The starting design is a helical minibinder of 76 residues that lies across the strands of small ribosomal subunit protein bS6 and against a neighbouring target helix. All structures described here are computed, and every gain or loss in binding is a prediction, not a measurement.

Target sequence: MAIYETIFILDSLLSPKEIDAAIERFSGIIKENGGSIRKVDKWGKKRLAYEIQKKQYGFYAAIEFEGTGNIPKELESEYNFNDNVLRYLTYRYDKHKLKAMELQEKEAAQKAEPAAPAPEPEPAAQEETVATEAAPEQQEQKEGEE

Starting binder: GPEERAALLIAAGREILARQLRELKASEEERRFIRAAAERFVRRLRREPGNEELAREYRIFLVFPEGAYAEYLAAQ

Folding the sequences together gives this model.
Amino acid sequence: MAIYETIFILDSLLSPKEIDAAIERFSGIIKENGGSIRKVDKWGKKRLAYEIQKKQYGFYAAIEFEGTGNIPKELESEYNFNDNVLRYLTYRYDKHKLKAMELQEKEAAQKAEPAAPAPEPEPAAQEETVATEAAPEQQEQKEGEE
Amino acid sequence: GPEERAALLIAAGREILARQLRELKASEEERRFIRAAAERFVRRLRREPGNEELAREYRIFLVFPEGAYAEYLAAQ
Repeated sequence: MAIYETIFILDSLLSPKEIDAAIERFSGIIKENGGSIRKVDKWGKKRLAYEIQKKQYGFYAAIEFEGTGNIPKELESEYNFNDNVLRYLTYRYDKHKLKAMELQEKEAAQKAEPAAPAPEPEPAAQEETVATEAAPEQQEQKEGEE
Repeated sequence: GPEERAALLIAAGREILARQLRELKASEEERRFIRAAAERFVRRLRREPGNEELAREYRIFLVFPEGAYAEYLAAQ
């Protein structure tokens, strides 16, 4: 048993009733596979991919649930079949990976502190070769001449 | 608590984004932009781990990261 969150974007042309039915369907899949719903969030209509579909909006929603690893696969199968699901993302809250990441960062800090703190010293401004869009000022050498 | 949830989201997001970038058919420039945008989200979340709106924005970004690049190109 682990905690997951599944986030999906529905076609905003769906009516509110159709949106609720889709959320209920996805919740039903979770429950049918032995999971339990912890929270359902409707984040609402938002612009989708601003420049690609400049007049389209998507309805964003999320379901947090507890269950086994087969449930994400069942959800993704349903999402892929459902033409009204524009995008989706399901991920696991993984405290084991969080602990491993924290240990790795701690060990890197201990090891690097006296010698080579990082392969990349720091972002020593290597970026800003920016646009010195300033005029190139390339004249006027008052010649004094030369 | 909210600090733990933000940390869990950051850890999951790193793994998610690495996989998405590997599978996304995109230029190296687009991948670099998306990775940099994600790093900015992570830095902000670490400063404000209880900021629920920021965490939501990161989730929205993770669901559709190529949209962020498209928006950047349009704004120039």

Binder helix 1 lays A7, L8 and A11 against the target helix around L98, and L9, A12 and I16 against target Y91. Salt bridges flank this strip, joining binder E4, R5, R14 and E15 to target K95, E64, E105 and K97, respectively. From helix 2, R46 also pairs with E105. Helix 3 covers the target's strands with R56, R59, I60 and V63, and just beyond it F64 and E66 meet target R87. Each step mutates the parent sequence, meaning the best binder so far.

Step 1, A11V, is predicted to strengthen binding. The alanine in helix 1 rests on target L98 and M101; valine keeps these partners and also reaches K97. Its extra methyl groups probably fill the space against the target helix more completely, although binder L9 loses contact with target Y91. The mutation joins the parent sequence.

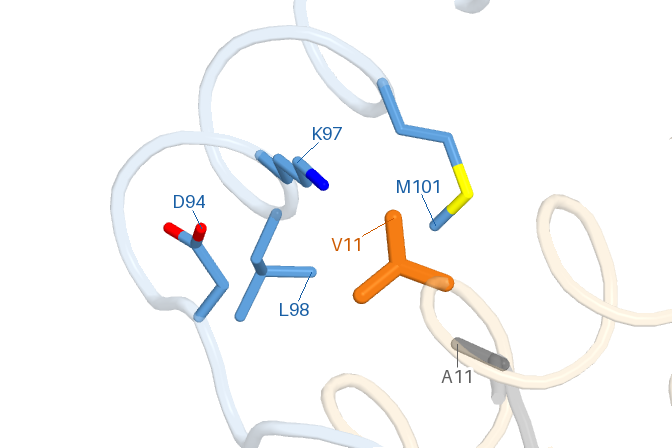
A11V beside target D94, K97, L98 and M101, with the old side chain in gray, the new one in orange and target residues in blue. Only one of the repeated predictions is pictured each time, with dashes for its possible hydrogen bonds; the description keeps to bonds found in a majority of the models.

In step 2, R43E scores level with the parent sequence and is not kept. Neither side chain at this helix 2 position holds on to the target, which may be why reversing the charge matters so little. The binder shifts, its E66 gaining a hydrogen bond to target Y50 as its F64 leaves target R87.

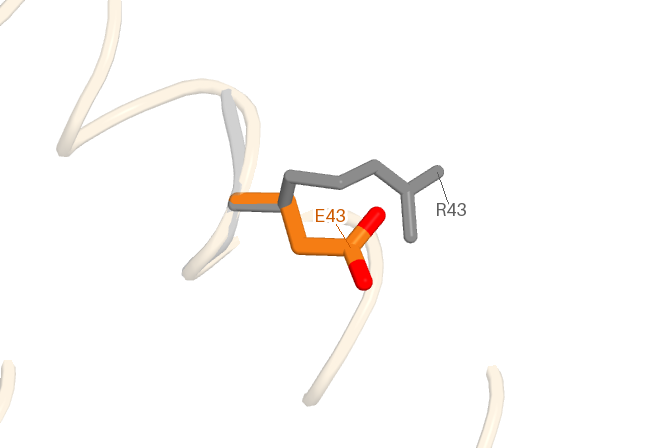
R43E, with the old binder laid onto the new pose and no target residue near enough to draw.

Step 3, R40I+R46H, is predicted to destabilize the complex severely and is dropped. In the parent sequence, R40 of helix 2 has no lasting partner, whereas R46 forms a salt bridge with target E105. The variant cannot be placed reliably, so its contacts are unknown. A shorter, mostly neutral histidine would replace that bridge poorly, making R46H the likelier cause, though the paired mutations leave this unproven.

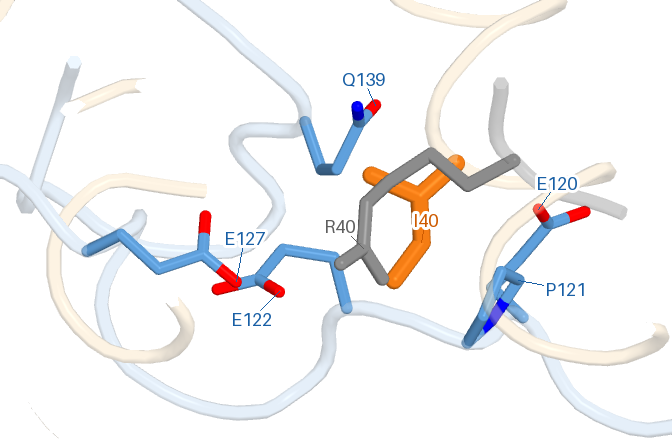
R40I, with the variant laid onto the earlier pose near target E120, P121, E122, E127 and Q139.

With R43E+I60E in step 4, predicted binding is essentially unchanged, and the parent sequence stands. Binder position 43 remains unengaged. In helix 3, glutamate lies against target W43, K46 and Y60 as I60 does, and adds a salt bridge to K46. The new ion pair may only repay the cost of drawing a charge out of water and setting it beside aromatic rings.

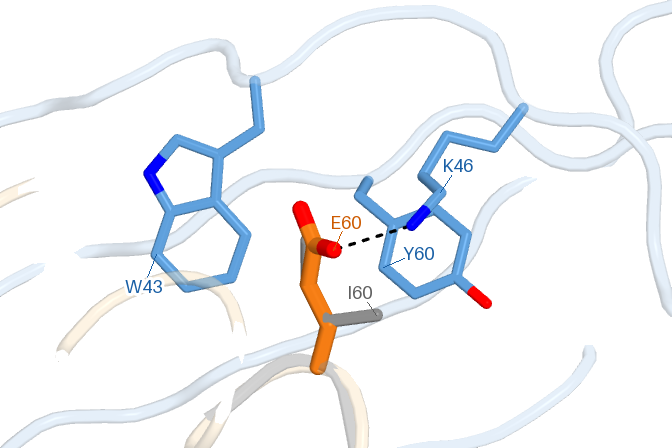
I60E with target W43, K46 and Y60, the old binder laid onto the new pose.

Step 5, R40V+R56K, scores about the same as the parent sequence, and neither mutation is retained. Position 40 has no regular target contact before or after. In helix 3, lysine takes over the arginine's contact with target W43, suggesting that either long, cationic side chain can lie along the indole ring. The pose moves, and binder E66 gains a hydrogen bond to target Y50.

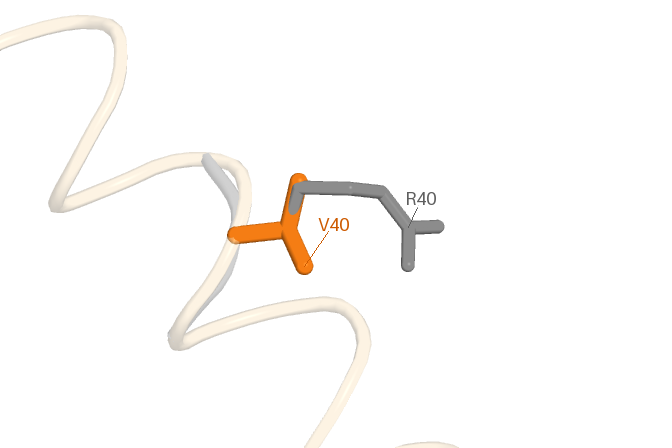
R40V, with the old binder superposed on the new pose and no target residue within drawing range.

L62W, in step 6, is far inferior by the score and is discarded. The helix 3 leucine only grazes target L89, while tryptophan settles against Y91 in an altered pose. Binder E4 and R5 lose their salt bridges to target K95 and E64 and instead meet A100, L103 and Q104, and binder A7 leaves target L98. The bulky ring appears to make its own contact at the price of pushing helix 1 out of register.

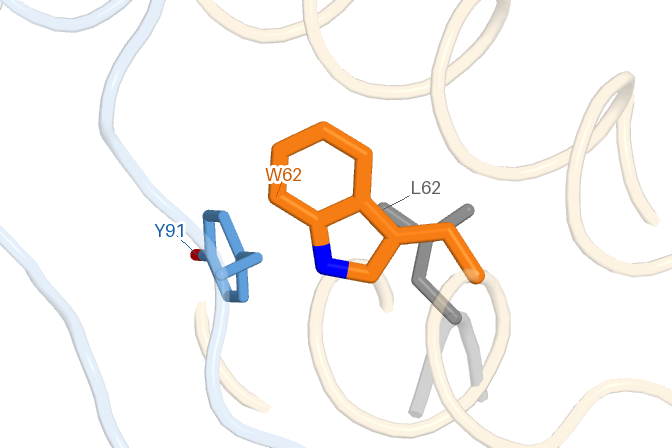
L62W beside target Y91, with the old binder laid onto the new pose.

Step 7, L24M+A38G, is predicted to stabilize the complex, and both mutations join A11V in the parent sequence. Neither loop position 24 nor helix 2 position 38 engages the target, before or after. As the binder resettles, L9 regains target Y91, R59 forms a hydrogen bond to the same tyrosine, and E66 forms one to target Y50, while F64 parts from target R87. The benefit is presumably indirect, perhaps through the fit of the binder's helices, and cannot be assigned to either mutation alone.

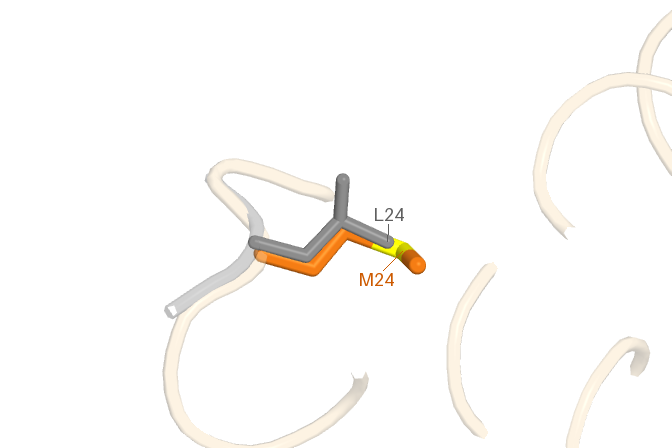
L24M, with the old binder laid onto the new pose and no target residue close enough to show.

In step 8, A12M scores below the parent sequence and is set aside. The helix 1 alanine sits on target Y91, and methionine extends further, to D94 and K97. The pose changes, separating binder L9 from Y91 and breaking the hydrogen bonds from binder R59 to target Y91 and Y93. A small residue probably lets the helix lie close here, so a longer one can touch more of the target yet fit less well.

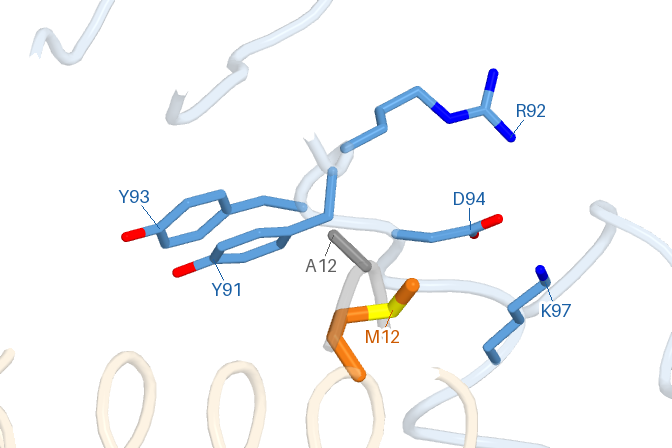
A12M among target Y91, R92, Y93, D94 and K97.

Step 9, R32H+A36R, makes no appreciable difference to predicted binding and is not carried forward. The pair in effect moves an arginine one turn along helix 2. Although the pose shifts, neither the old nor the new side chains find a consistent partner on the target.

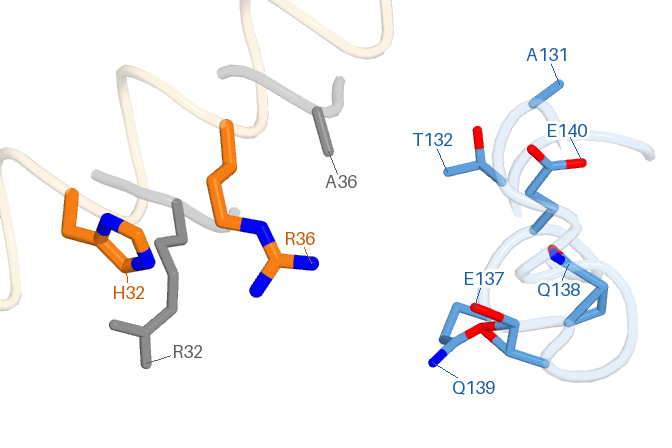
R32H+A36R with target A131, T132, E137, Q138, Q139 and E140.

R19D in step 10 leaves the score about where it is, so the parent sequence is unchanged. The helix 1 arginine merely brushes target L89, and the shorter aspartate makes no persistent contact. So marginal an interaction seems to contribute little.

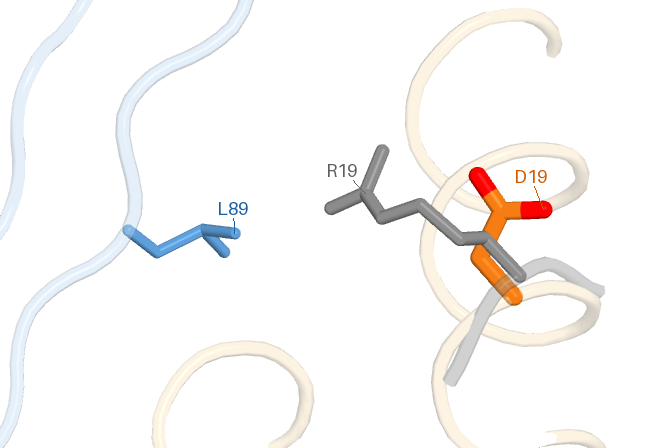
R19D near target L89.

Step 11, R43N, is neutral by the score and is not adopted. The arginine lightly touches K142 and E143 in the target's C-terminal tail, and asparagine gives up even this. Binder R5 also ceases to lie near the like charge of target R38, without evident benefit. As with R43E, the position appears tolerant.

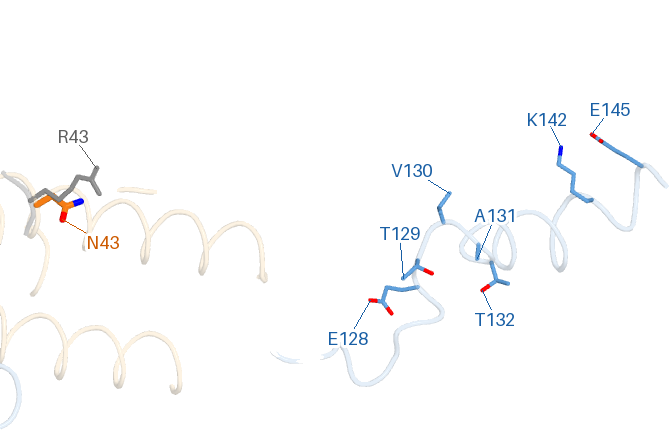
R43N with target E128, T129, V130, A131, T132, K142 and E145.

In step 12, L9F+V11T is predicted to weaken binding greatly and is rejected. Binder L9 rests on target Y91, but phenylalanine only skims Y91 and Y93. Threonine loses the valine's hold on target K97, L98 and M101. Helix 1 is displaced: L8 moves from target K95 toward K97 and M101, E4 loses its bridge to K95, and A7 leaves L98. An oversized ring, a hydroxyl group on a nonpolar patch, or both could be responsible.

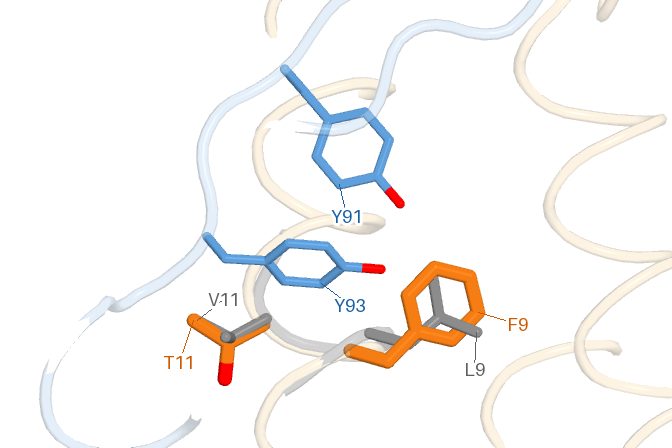
L9F+V11T with target Y91 and Y93, the old binder laid onto the new pose.

Step 13, R59E, scores far below the parent sequence, which keeps its arginine. From helix 3, R59 lies against target E5, I7 and W43, forms a salt bridge with E5, and makes hydrogen bonds to Y91 and Y93. With glutamate, no dependable arrangement of the complex emerges. The likely reason is that a shorter, negative side chain would repel E5 and could not supply the arginine's reach or hydrogen bond donors.

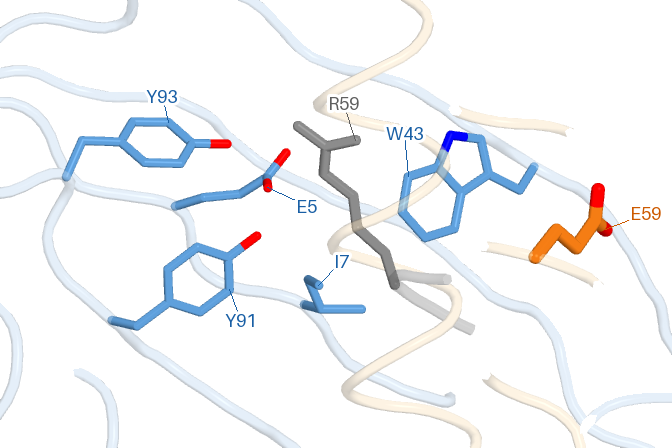
R59E, with the variant laid onto the earlier pose among target E5, I7, W43, Y91 and Y93.

Predicted binding holds steady with R35Q in step 14, and the mutation is left behind. Neither arginine nor glutamine at this helix 2 position keeps a target contact. Binder F64 returns to target R87 as the pose adjusts, with no clear effect on the score.

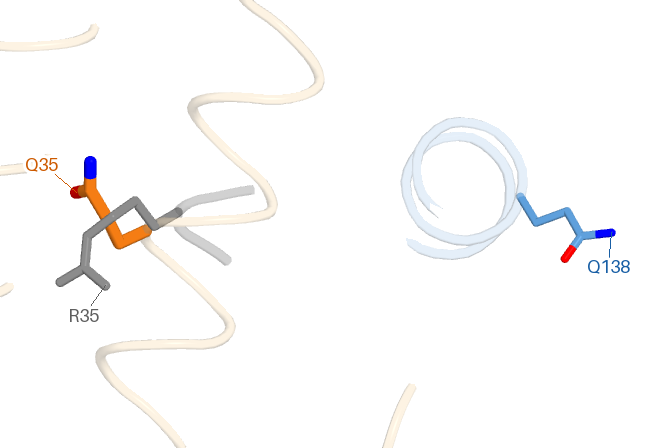
R35Q near target Q138.

Step 15, R40N, scores on a par with the parent sequence and is not retained. Here the arginine lies against E145 in the target's tail, a contact that asparagine loses at no apparent cost, perhaps because the tail is mobile. Together with step 5, this tolerance adds to the suspicion that R46H causes the loss in step 3.

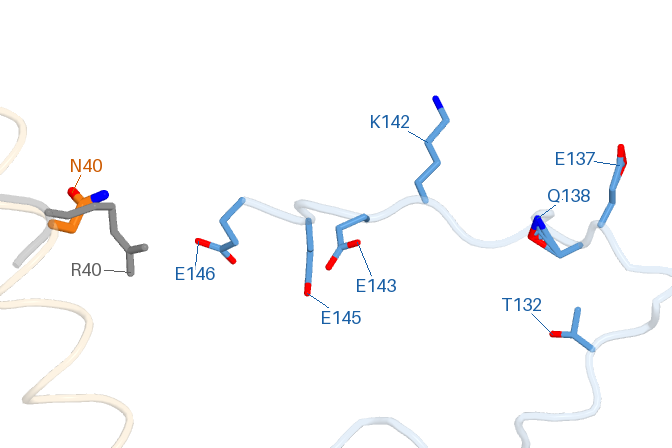
R40N with target T132, E137, Q138, K142, E143, E145 and E146.

G67Q, in step 16, is superior by the score and enters the parent sequence. The helix 4 glycine scarcely reaches target A49 and Y50. Glutamine lies against L48 and Y50 and forms hydrogen bonds to the backbone of A49 and Y50. A loop often leaves peptide groups free to pair with a side-chain amide, which plausibly explains the gain. In the shifted pose, binder F64 picks up target I9 and R87, while the hydrogen bonds from binder R59 to target Y91 and Y93, and from binder E66 to target Y50, are lost.

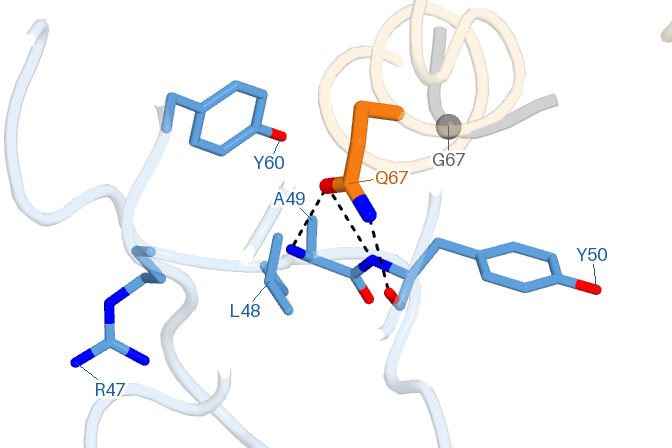
G67Q with target R47, L48, A49, Y50 and Y60, the old binder laid onto the new pose.

The best design of the series is A11V+L24M+A38G+G67Q. It scores far above the starting design, and its interface is predicted with confidence.

Final binder: GPEERAALLIVAGREILARQLREMKASEEERRFIRAAGERFVRRLRREPGNEELAREYRIFLVFPEQAYAEYLAAQ

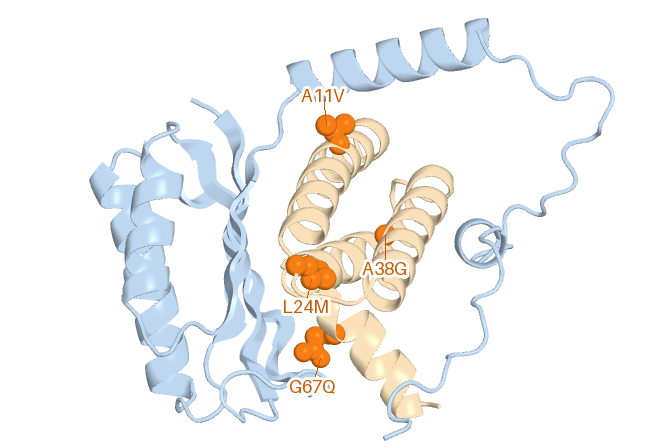
The whole final complex, with the target in pale blue, the binder in pale orange and the side chains that differ from the start as orange spheres.

Against this target, the predictions favor a closely fitted nonpolar face on binder helix 1: valine at 11 against target K97, L98 and M101, a small alanine at 12 against Y91, and leucines at 8 and 9 alongside. On helix 3 they favor arginine at 59, paired with target E5, and leucine over tryptophan at 62. V63 and F64 cover the target surface around I7, I9 and L48, though neither is varied. On helix 4, glutamine at 67 is preferred to glycine for reaching the backbone of target A49 and Y50. Binder M24 and G38 are favored as a pair, and the bridge from binder R46 to target E105 is probably worth preserving.

The predictions disfavor added bulk at binder positions 12 and 62, a negative charge at 59, and the pairs L9F+V11T and R40I+R46H. They tolerate lysine at 56 and glutamate at 60, and are indifferent to the mutations tried at 19, 32, 35, 36 and 43, as well as to contacts with the target's acidic tail. Extra side-chain volume appears to help where it adds contact and leaves helix 1 well seated.